Side-chain changes in a minibinder against a MoaD family protein

The site on this MoaD family protein poses a mixed chemical problem. Aromatic and aliphatic side chains lie on its strands, alongside basic residues and loops with polar backbone groups. A binder has to cover the nonpolar surface while compensating any polar group that it shields from water.

Target sequence: MIVKVKAFANLRKVFGGEMKVNLKEGAVLKDLLSPVFLPPKAAEAIIDNRSGNIKPSILILKNGRNIRFLGGLLAELEDGDEVSIFPPIGGG

Starting minibinder, 86 residues: SSGLSVEEILEGFERSFRKVAAKVPGMTKAKFAEAHGFLVNALLVFESEEEVEDVAEIFSKAFGLNEKALLRILKKHWRLIQRARQ

Backbone model:
Amino acid sequence: MIVKVKAFANLRKVFGGEMKVNLKEGAVLKDLLSPVFLPPKAAEAIIDNRSGNIKPSILILKNGRNIRFLGGLLAELEDGDEVSIFPPIGGG
Amino acid sequence: SSGLSVEEILEGFERSFRKVAAKVPGMTKAKFAEAHGFLVNALLVFESEEEVEDVAEIFSKAFGLNEKALLRILKKHWRLIQRARQ
Repeated sequence: MIVKVKAFANLRKVFGGEMKVNLKEGAVLKDLLSPVFLPPKAAEAIIDNRSGNIKPSILILKNGRNIRFLGGLLAELEDGDEVSIFPPIGGG
Repeated sequence: SSGLSVEEILEGFERSFRKVAAKVPGMTKAKFAEAHGFLVNALLVFESEEEVEDVAEIFSKAFGLNEKALLRILKKHWRLIQRARQ
């Protein structure tokens, strides 16, 4: 299945733009965010290395809905899903 | 001068977004809060109008919002925030 990943604001610089990722059927968000697919700088920006969780200040949406309402890192992915990643507020 | 604070601009955005959201059947308080809270964050961090256009498309589909109306208010308030931060 194909999932699109799009980063916004200053995260665009570490993602290189929109990514399309080919995943196994039944994959979850954690699989998409693995080092297999994420550039090291992107992973560092969004993952807390100590816990392995998404940093609290990072917003991740699946098709416009915050993944915290969809199972967090265990949110199920489907073909054609769009995952959007936004940096912390107040980066100014 | 007409120097609105970022807080005042965001209050104006909330009022405008309520009008857009009011036209959506099935818009709950929880969905409104989710969309509004995210769009406020987006307005504060976006670096380009292309990002505003992308979010308008994403959120119009996700929440059943009128895309042209949403884009218009997002562009307006994003531009105001840019001017306020100079």

All structures and binding outcomes described here are computed predictions, and none comes from an experiment. Each trial makes one change to the baseline, meaning the best design so far, which is initially the starting sequence. Changed residues always belong to the binder.

Trial 1. If Val55Ser is made in helix 3, the binder is predicted to bind the target less well. Serine replaces a branched nonpolar group with a small hydroxyl-bearing one. Neither the starting design nor the variant can be placed reliably on the target, so no contact accounts for the result.

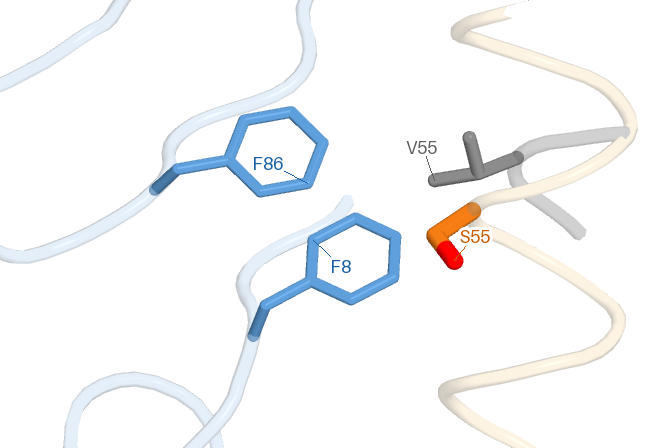
Val55Ser is shown with target Phe8 and Phe86, with the old side chain in gray, the new one in orange and target residues in blue. Dashes in these pictures mark polar contacts in a single prediction; the discussion ignores those that don't recur across predictions.

Trial 2. The Glu51Trp variant, also altered in helix 3, looks like a worse binder than the baseline in the prediction. A bulky indole takes the place of a carboxylate, but the binding geometry is uncertain with either residue and offers no explanation.

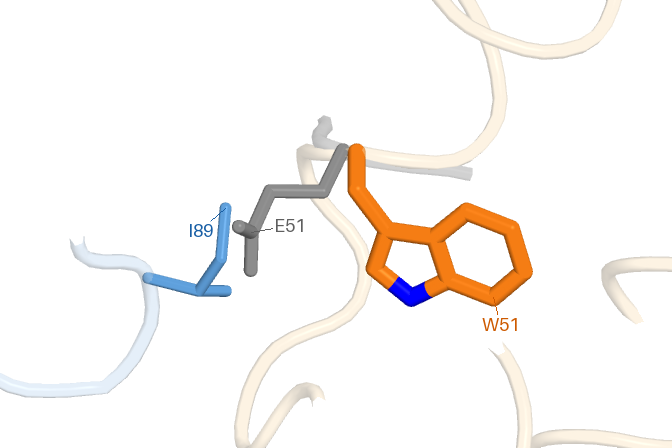
Glu51Trp is shown with target Ile89, with the old binder superimposed on the new pose.

Trial 3. Val55Trp is computed to be a probable loss for binding. Enlarging this side chain thus helps no more than making it small and polar, and the complex remains too poorly defined to show why.

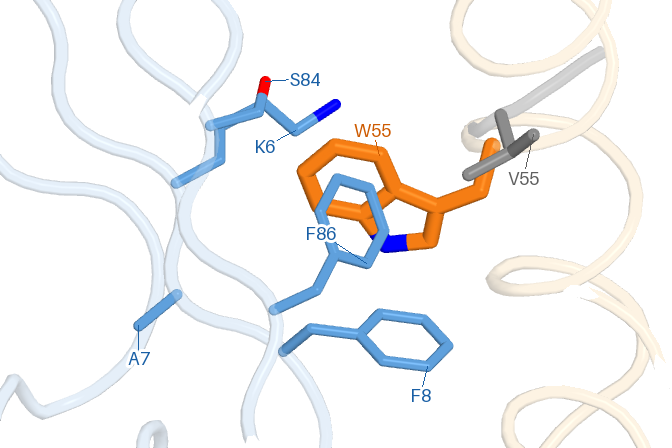
Val55Trp is shown with target Lys6, Ala7, Phe8, Ser84 and Phe86.

Trial 4. As modelled, the Glu51Lys variant engages the target less strongly than the baseline does. The change reverses a charge, but without a dependable placement the loss cannot be traced to any particular repulsion.

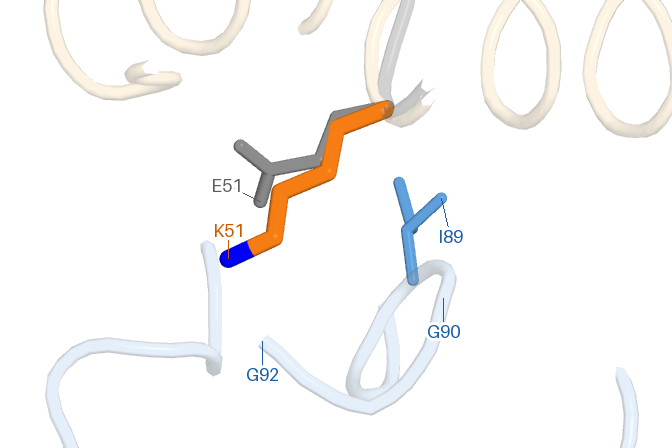
Glu51Lys is shown with target Ile89, Gly90 and Gly92, with the old binder overlaid on the new pose.

Trial 5. If Asn41Met is made in helix 2, binding is expected to weaken. Exchanging a short polar amide for a flexible nonpolar chain leaves the binder's position unresolved.

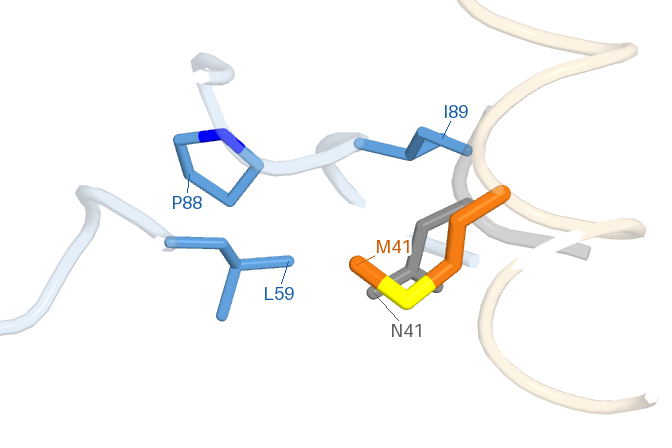
Asn41Met is shown with target Leu59, Pro88 and Ile89.

Trial 6. The Asp54Trp variant appears in the model to be a poorer binder than the baseline. Helix 3 loses an acid and gains a large aromatic surface, and there are still no trustworthy contacts to compare.

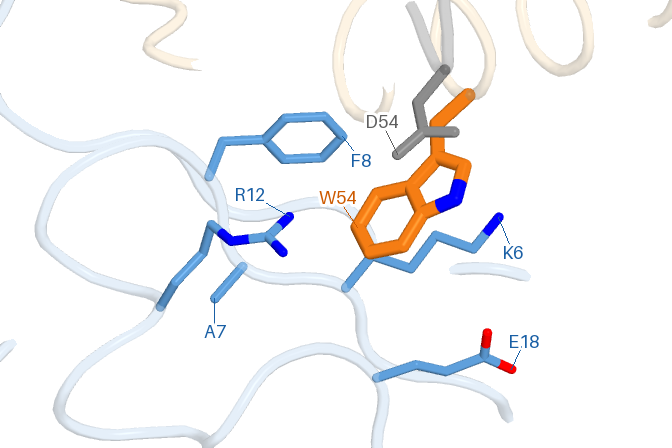
Asp54Trp is shown with target Lys6, Ala7, Phe8, Arg12 and Glu18.

Trial 7. Glu34Phe, in helix 2, is predicted to give a probably weaker binder. As at binder positions 51 and 54, trading an acid for an aromatic ring fails to establish a clear binding mode.

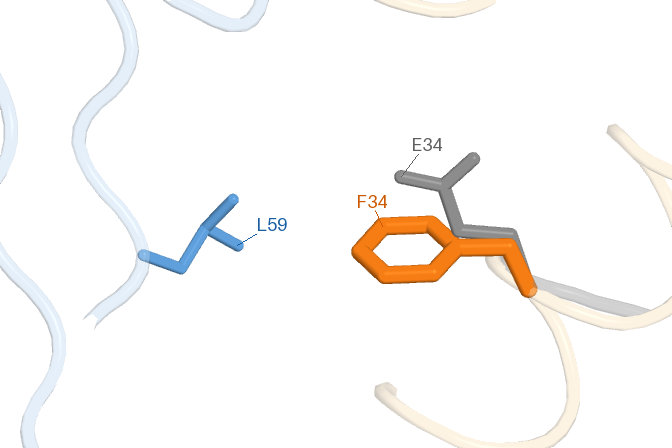
Glu34Phe is shown with target Leu59, with the old binder superimposed on the new pose.

Trial 8. The Phe46Arg variant is computed to engage the target less strongly than the baseline. It puts a positive charge in place of a nonpolar ring in the loop between helices 2 and 3. Both complexes are too uncertain to interpret, and the starting design remains the baseline.

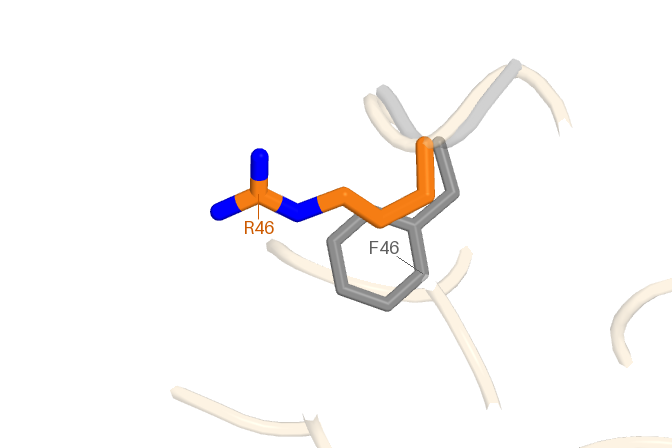
Phe46Arg is shown with the old binder overlaid on the new pose and no target residue near enough to draw.

Trial 9. If Asn41His is made, the binder is predicted to bind better, and it now takes up a well-defined position. His41 rests against target Leu59 and Ile89 and forms a hydrogen bond to the backbone of target Pro87. Imidazole plausibly suits this spot because it combines a flat packing face with polar nitrogens, whereas asparagine offers less surface and methionine cannot donate a side-chain hydrogen bond. Asn41His is carried forward.

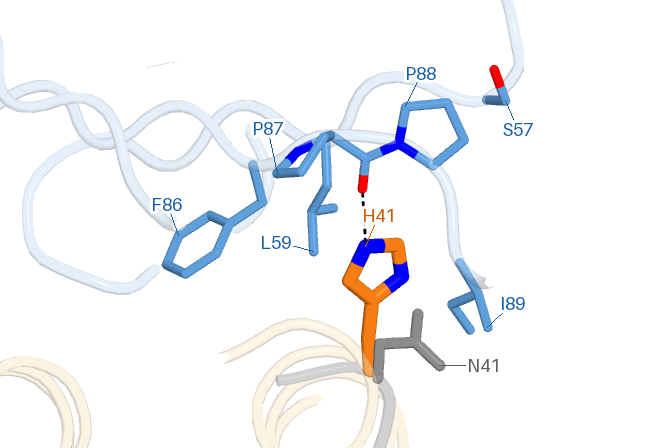
Asn41His is shown with target Ser57, Leu59, Phe86, Pro87, Pro88 and Ile89.

Trial 10. The His41Arg variant looks like a weaker binder than the new baseline in the prediction. Arginine keeps the contacts with target Leu59, Ile89 and Pro87 and adds a hydrogen bond to the backbone of target Ser57, so the contacts alone do not explain the loss. Ordering a long, flexible, charged chain may cost more than the added bond returns. His41 stays.

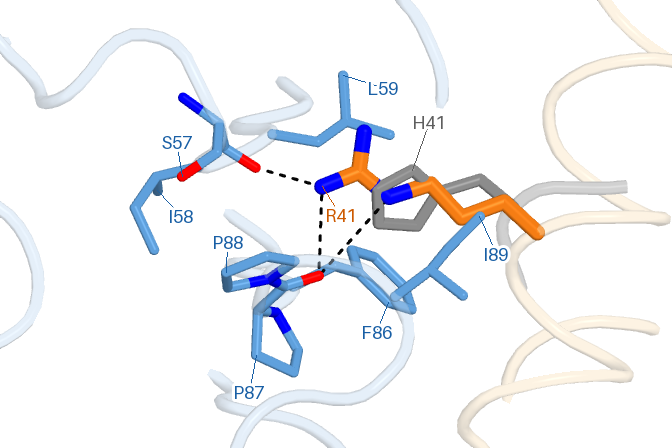
His41Arg is shown with target Ser57, Ile58, Leu59 and Phe86 through Ile89.

Trial 11. Glu51Arg is computed to be a probable large loss for binding. In the baseline, Glu51 lies against target Phe8 and Arg12 and hydrogen-bonds to the backbone of target Ala9. With arginine, the binder no longer has a reliable placement. A carboxylate can accept a bond from a backbone NH and is at ease beside a basic residue, and arginine probably fails on both counts. Glu51 is retained.

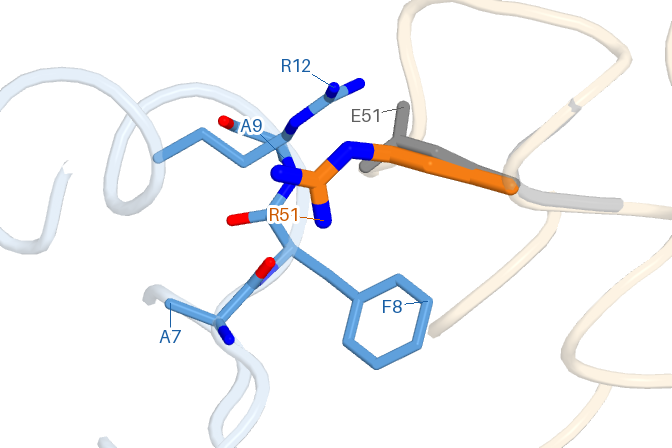
Glu51Arg is shown with target Ala7, Phe8, Ala9 and Arg12, with the variant superimposed on the earlier design's pose.

Trial 12. As modelled, the Phe46Leu variant engages the target far more strongly than the baseline does. Both side chains sit against target Phe8 and Phe86, so the gain does not come from new partners. The smaller aliphatic group may fit against these rings more easily than another rigid ring can. Phe46Leu joins Asn41His in the baseline.

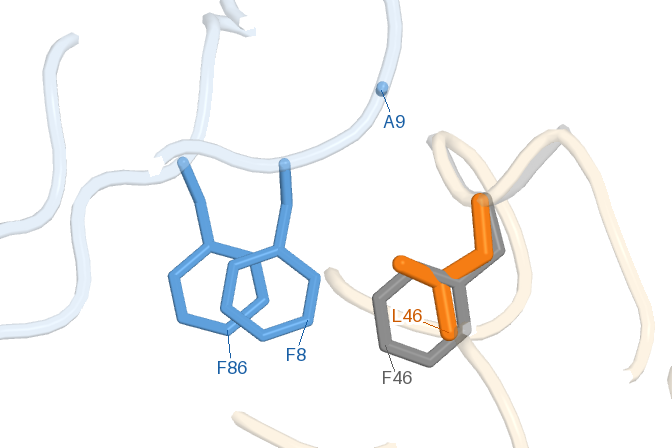
Phe46Leu is shown with target Phe8, Ala9 and Phe86.

Trial 13. If Phe59Ile is made in helix 3, binding is expected to improve. Binder Phe59 packs against target Leu61, whereas isoleucine only grazes target Leu61 and Gly64. Elsewhere, binder Ala62 gains contact with target Arg65, and binder Lys31 comes close to the same arginine, a potentially repulsive pairing. Removing bulk may let the helix settle against the target loop, with enough benefit to outweigh the like charges. Phe59Ile is carried forward.

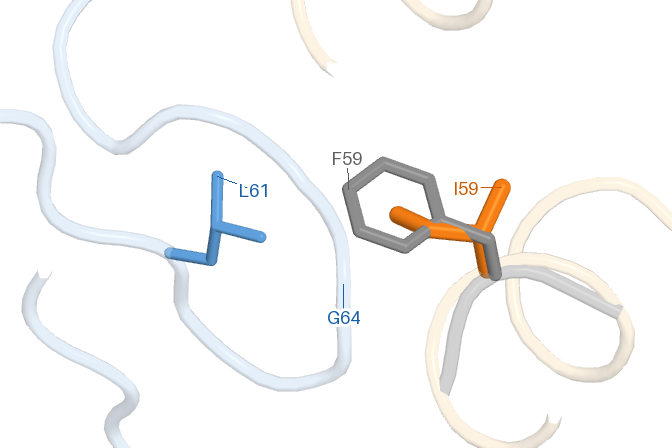
Phe59Ile is shown with target Leu61 and Gly64.

Trial 14. The Glu34Gln variant appears in the model to be a worse binder than the baseline. Glutamine preserves the hydrogen bond to the backbone of target Asn66 and the contact with target Phe69, but loses both the salt bridge and the packing with target Arg65. Binder Ala62 also exchanges its packing against that arginine for a backbone hydrogen bond. Since glutamine and glutamate are nearly the same shape, the missing charge is the likely cause. Glu34 stays.

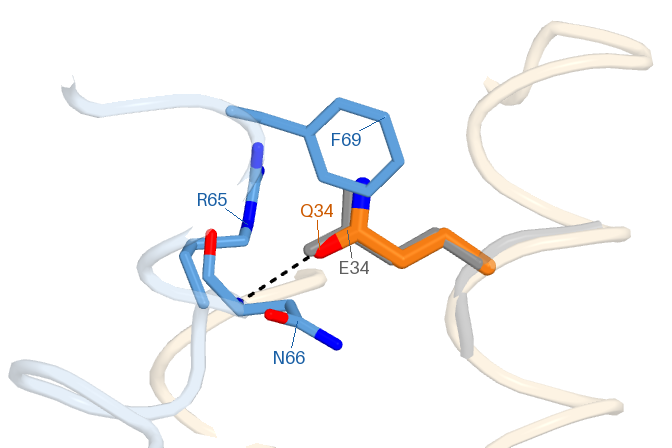
Glu34Gln is shown with target Arg65, Asn66 and Phe69.

Trial 15. Val45Leu, in helix 2, probably weakens binding, according to the prediction. Valine touches target Pro87 and Ile89, while leucine keeps Pro87, leaves Ile89 and reaches target Ala9 and Phe86. The neighbouring binder residue, Leu46, loses its own contact with target Phe86, which suggests that the longer side chain competes for surface already well covered. Val45 is retained.

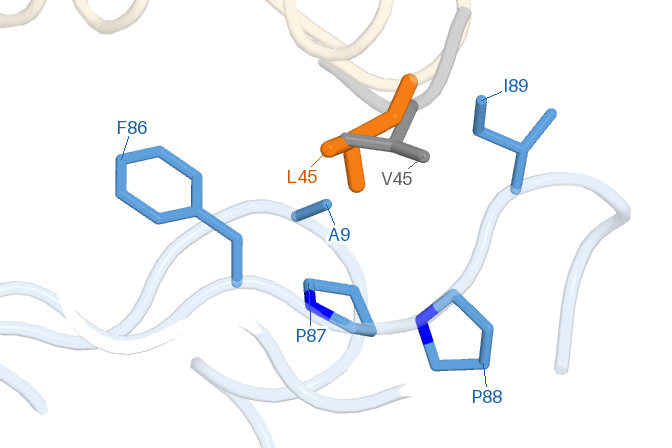
Val45Leu is shown with target Ala9, Phe86, Pro87, Pro88 and Ile89.

Trial 16. The Glu51Ile variant is computed to engage the target far less strongly than the baseline. Glu51 contacts target Phe8 and bonds to the backbone of target Ala9, whereas the isoleucine variant cannot be positioned with confidence. Isoleucine is uncharged, so repulsion alone cannot explain the losses at this position. Like tryptophan, lysine and arginine, it lacks a side-chain hydrogen-bond acceptor and a negative charge, either of which may be what matters. The baseline is unchanged.

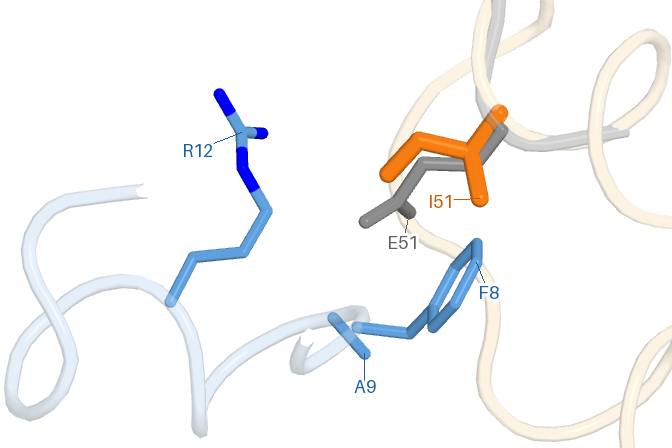
Glu51Ile is shown with target Phe8, Ala9 and Arg12, with the variant overlaid on the earlier design's pose.

Trial 17. If Leu46Phe is made, restoring the original loop residue, the binder is predicted to bind less well. Leucine lies against target Phe8 and Phe86, but phenylalanine, now in a binder carrying Ile59, makes no consistent contact with the target. Binder Glu47 gains a contact with target Asn10, perhaps because the loop shifts to accommodate the ring. The preference agrees with trial 12, and Leu46 stays.

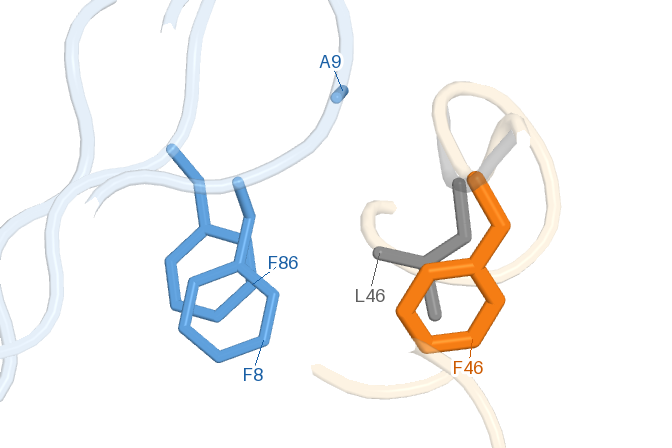
Leu46Phe is shown with target Phe8, Ala9 and Phe86.

The best design overall is Asn41His/Phe46Leu/Phe59Ile. It is predicted to bind far better than the starting design, and its interface is modelled with confidence.

Final sequence: SSGLSVEEILEGFERSFRKVAAKVPGMTKAKFAEAHGFLVHALLVLESEEEVEDVAEIISKAFGLNEKALLRILKKHWRLIQRARQ

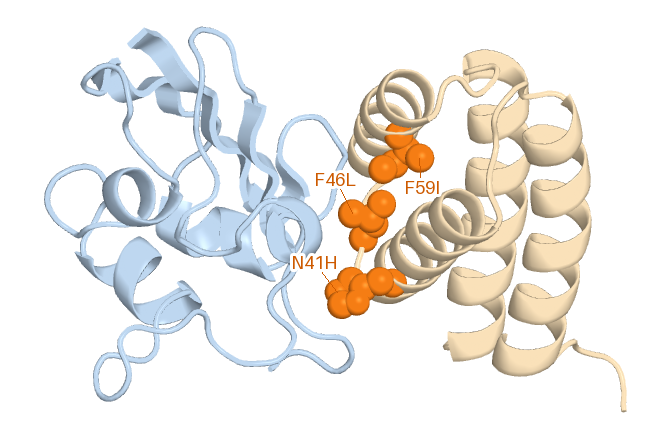
The whole final complex is shown with the target in pale blue, the binder in pale orange and the side chains that differ from the start as orange spheres.

For this target, the predictions favor a closely fitted nonpolar centre with specific polar anchors around it. Binder Leu46 and Val55 cover target Phe8 and Phe86, supported by binder Ile58 on Phe8, while binder Phe38 spans target Leu59, Leu61 and Phe86. Binder Leu44 and Val45 meet target Ile89, and binder Ala62 and Phe63 lie against target Arg65. The roles of binder positions 38, 44, 58, 62 and 63 rest on the modelled structure alone, as none is varied. Where nonpolar residues are compared, moderate size is preferred: valine over leucine at 45, leucine over phenylalanine at 46 and isoleucine over phenylalanine at 59.

Among the binder's polar positions, the predictions favor histidine at 41, which both packs and bonds to the backbone of target Pro87, glutamate at 51 for the backbone of target Ala9, and glutamate at 34 for a salt bridge with target Arg65. Binder Asp54 similarly pairs with target Lys6, although its only replacement is tested before the complex is well defined.

The changes to avoid are those that remove these acids, above all Glu51, put a long flexible chain at position 41, or add bulk or polarity to the nonpolar centre. In these predictions, a side chain that fits its place and leaves room for its neighbours does better than one that simply reaches more of the target.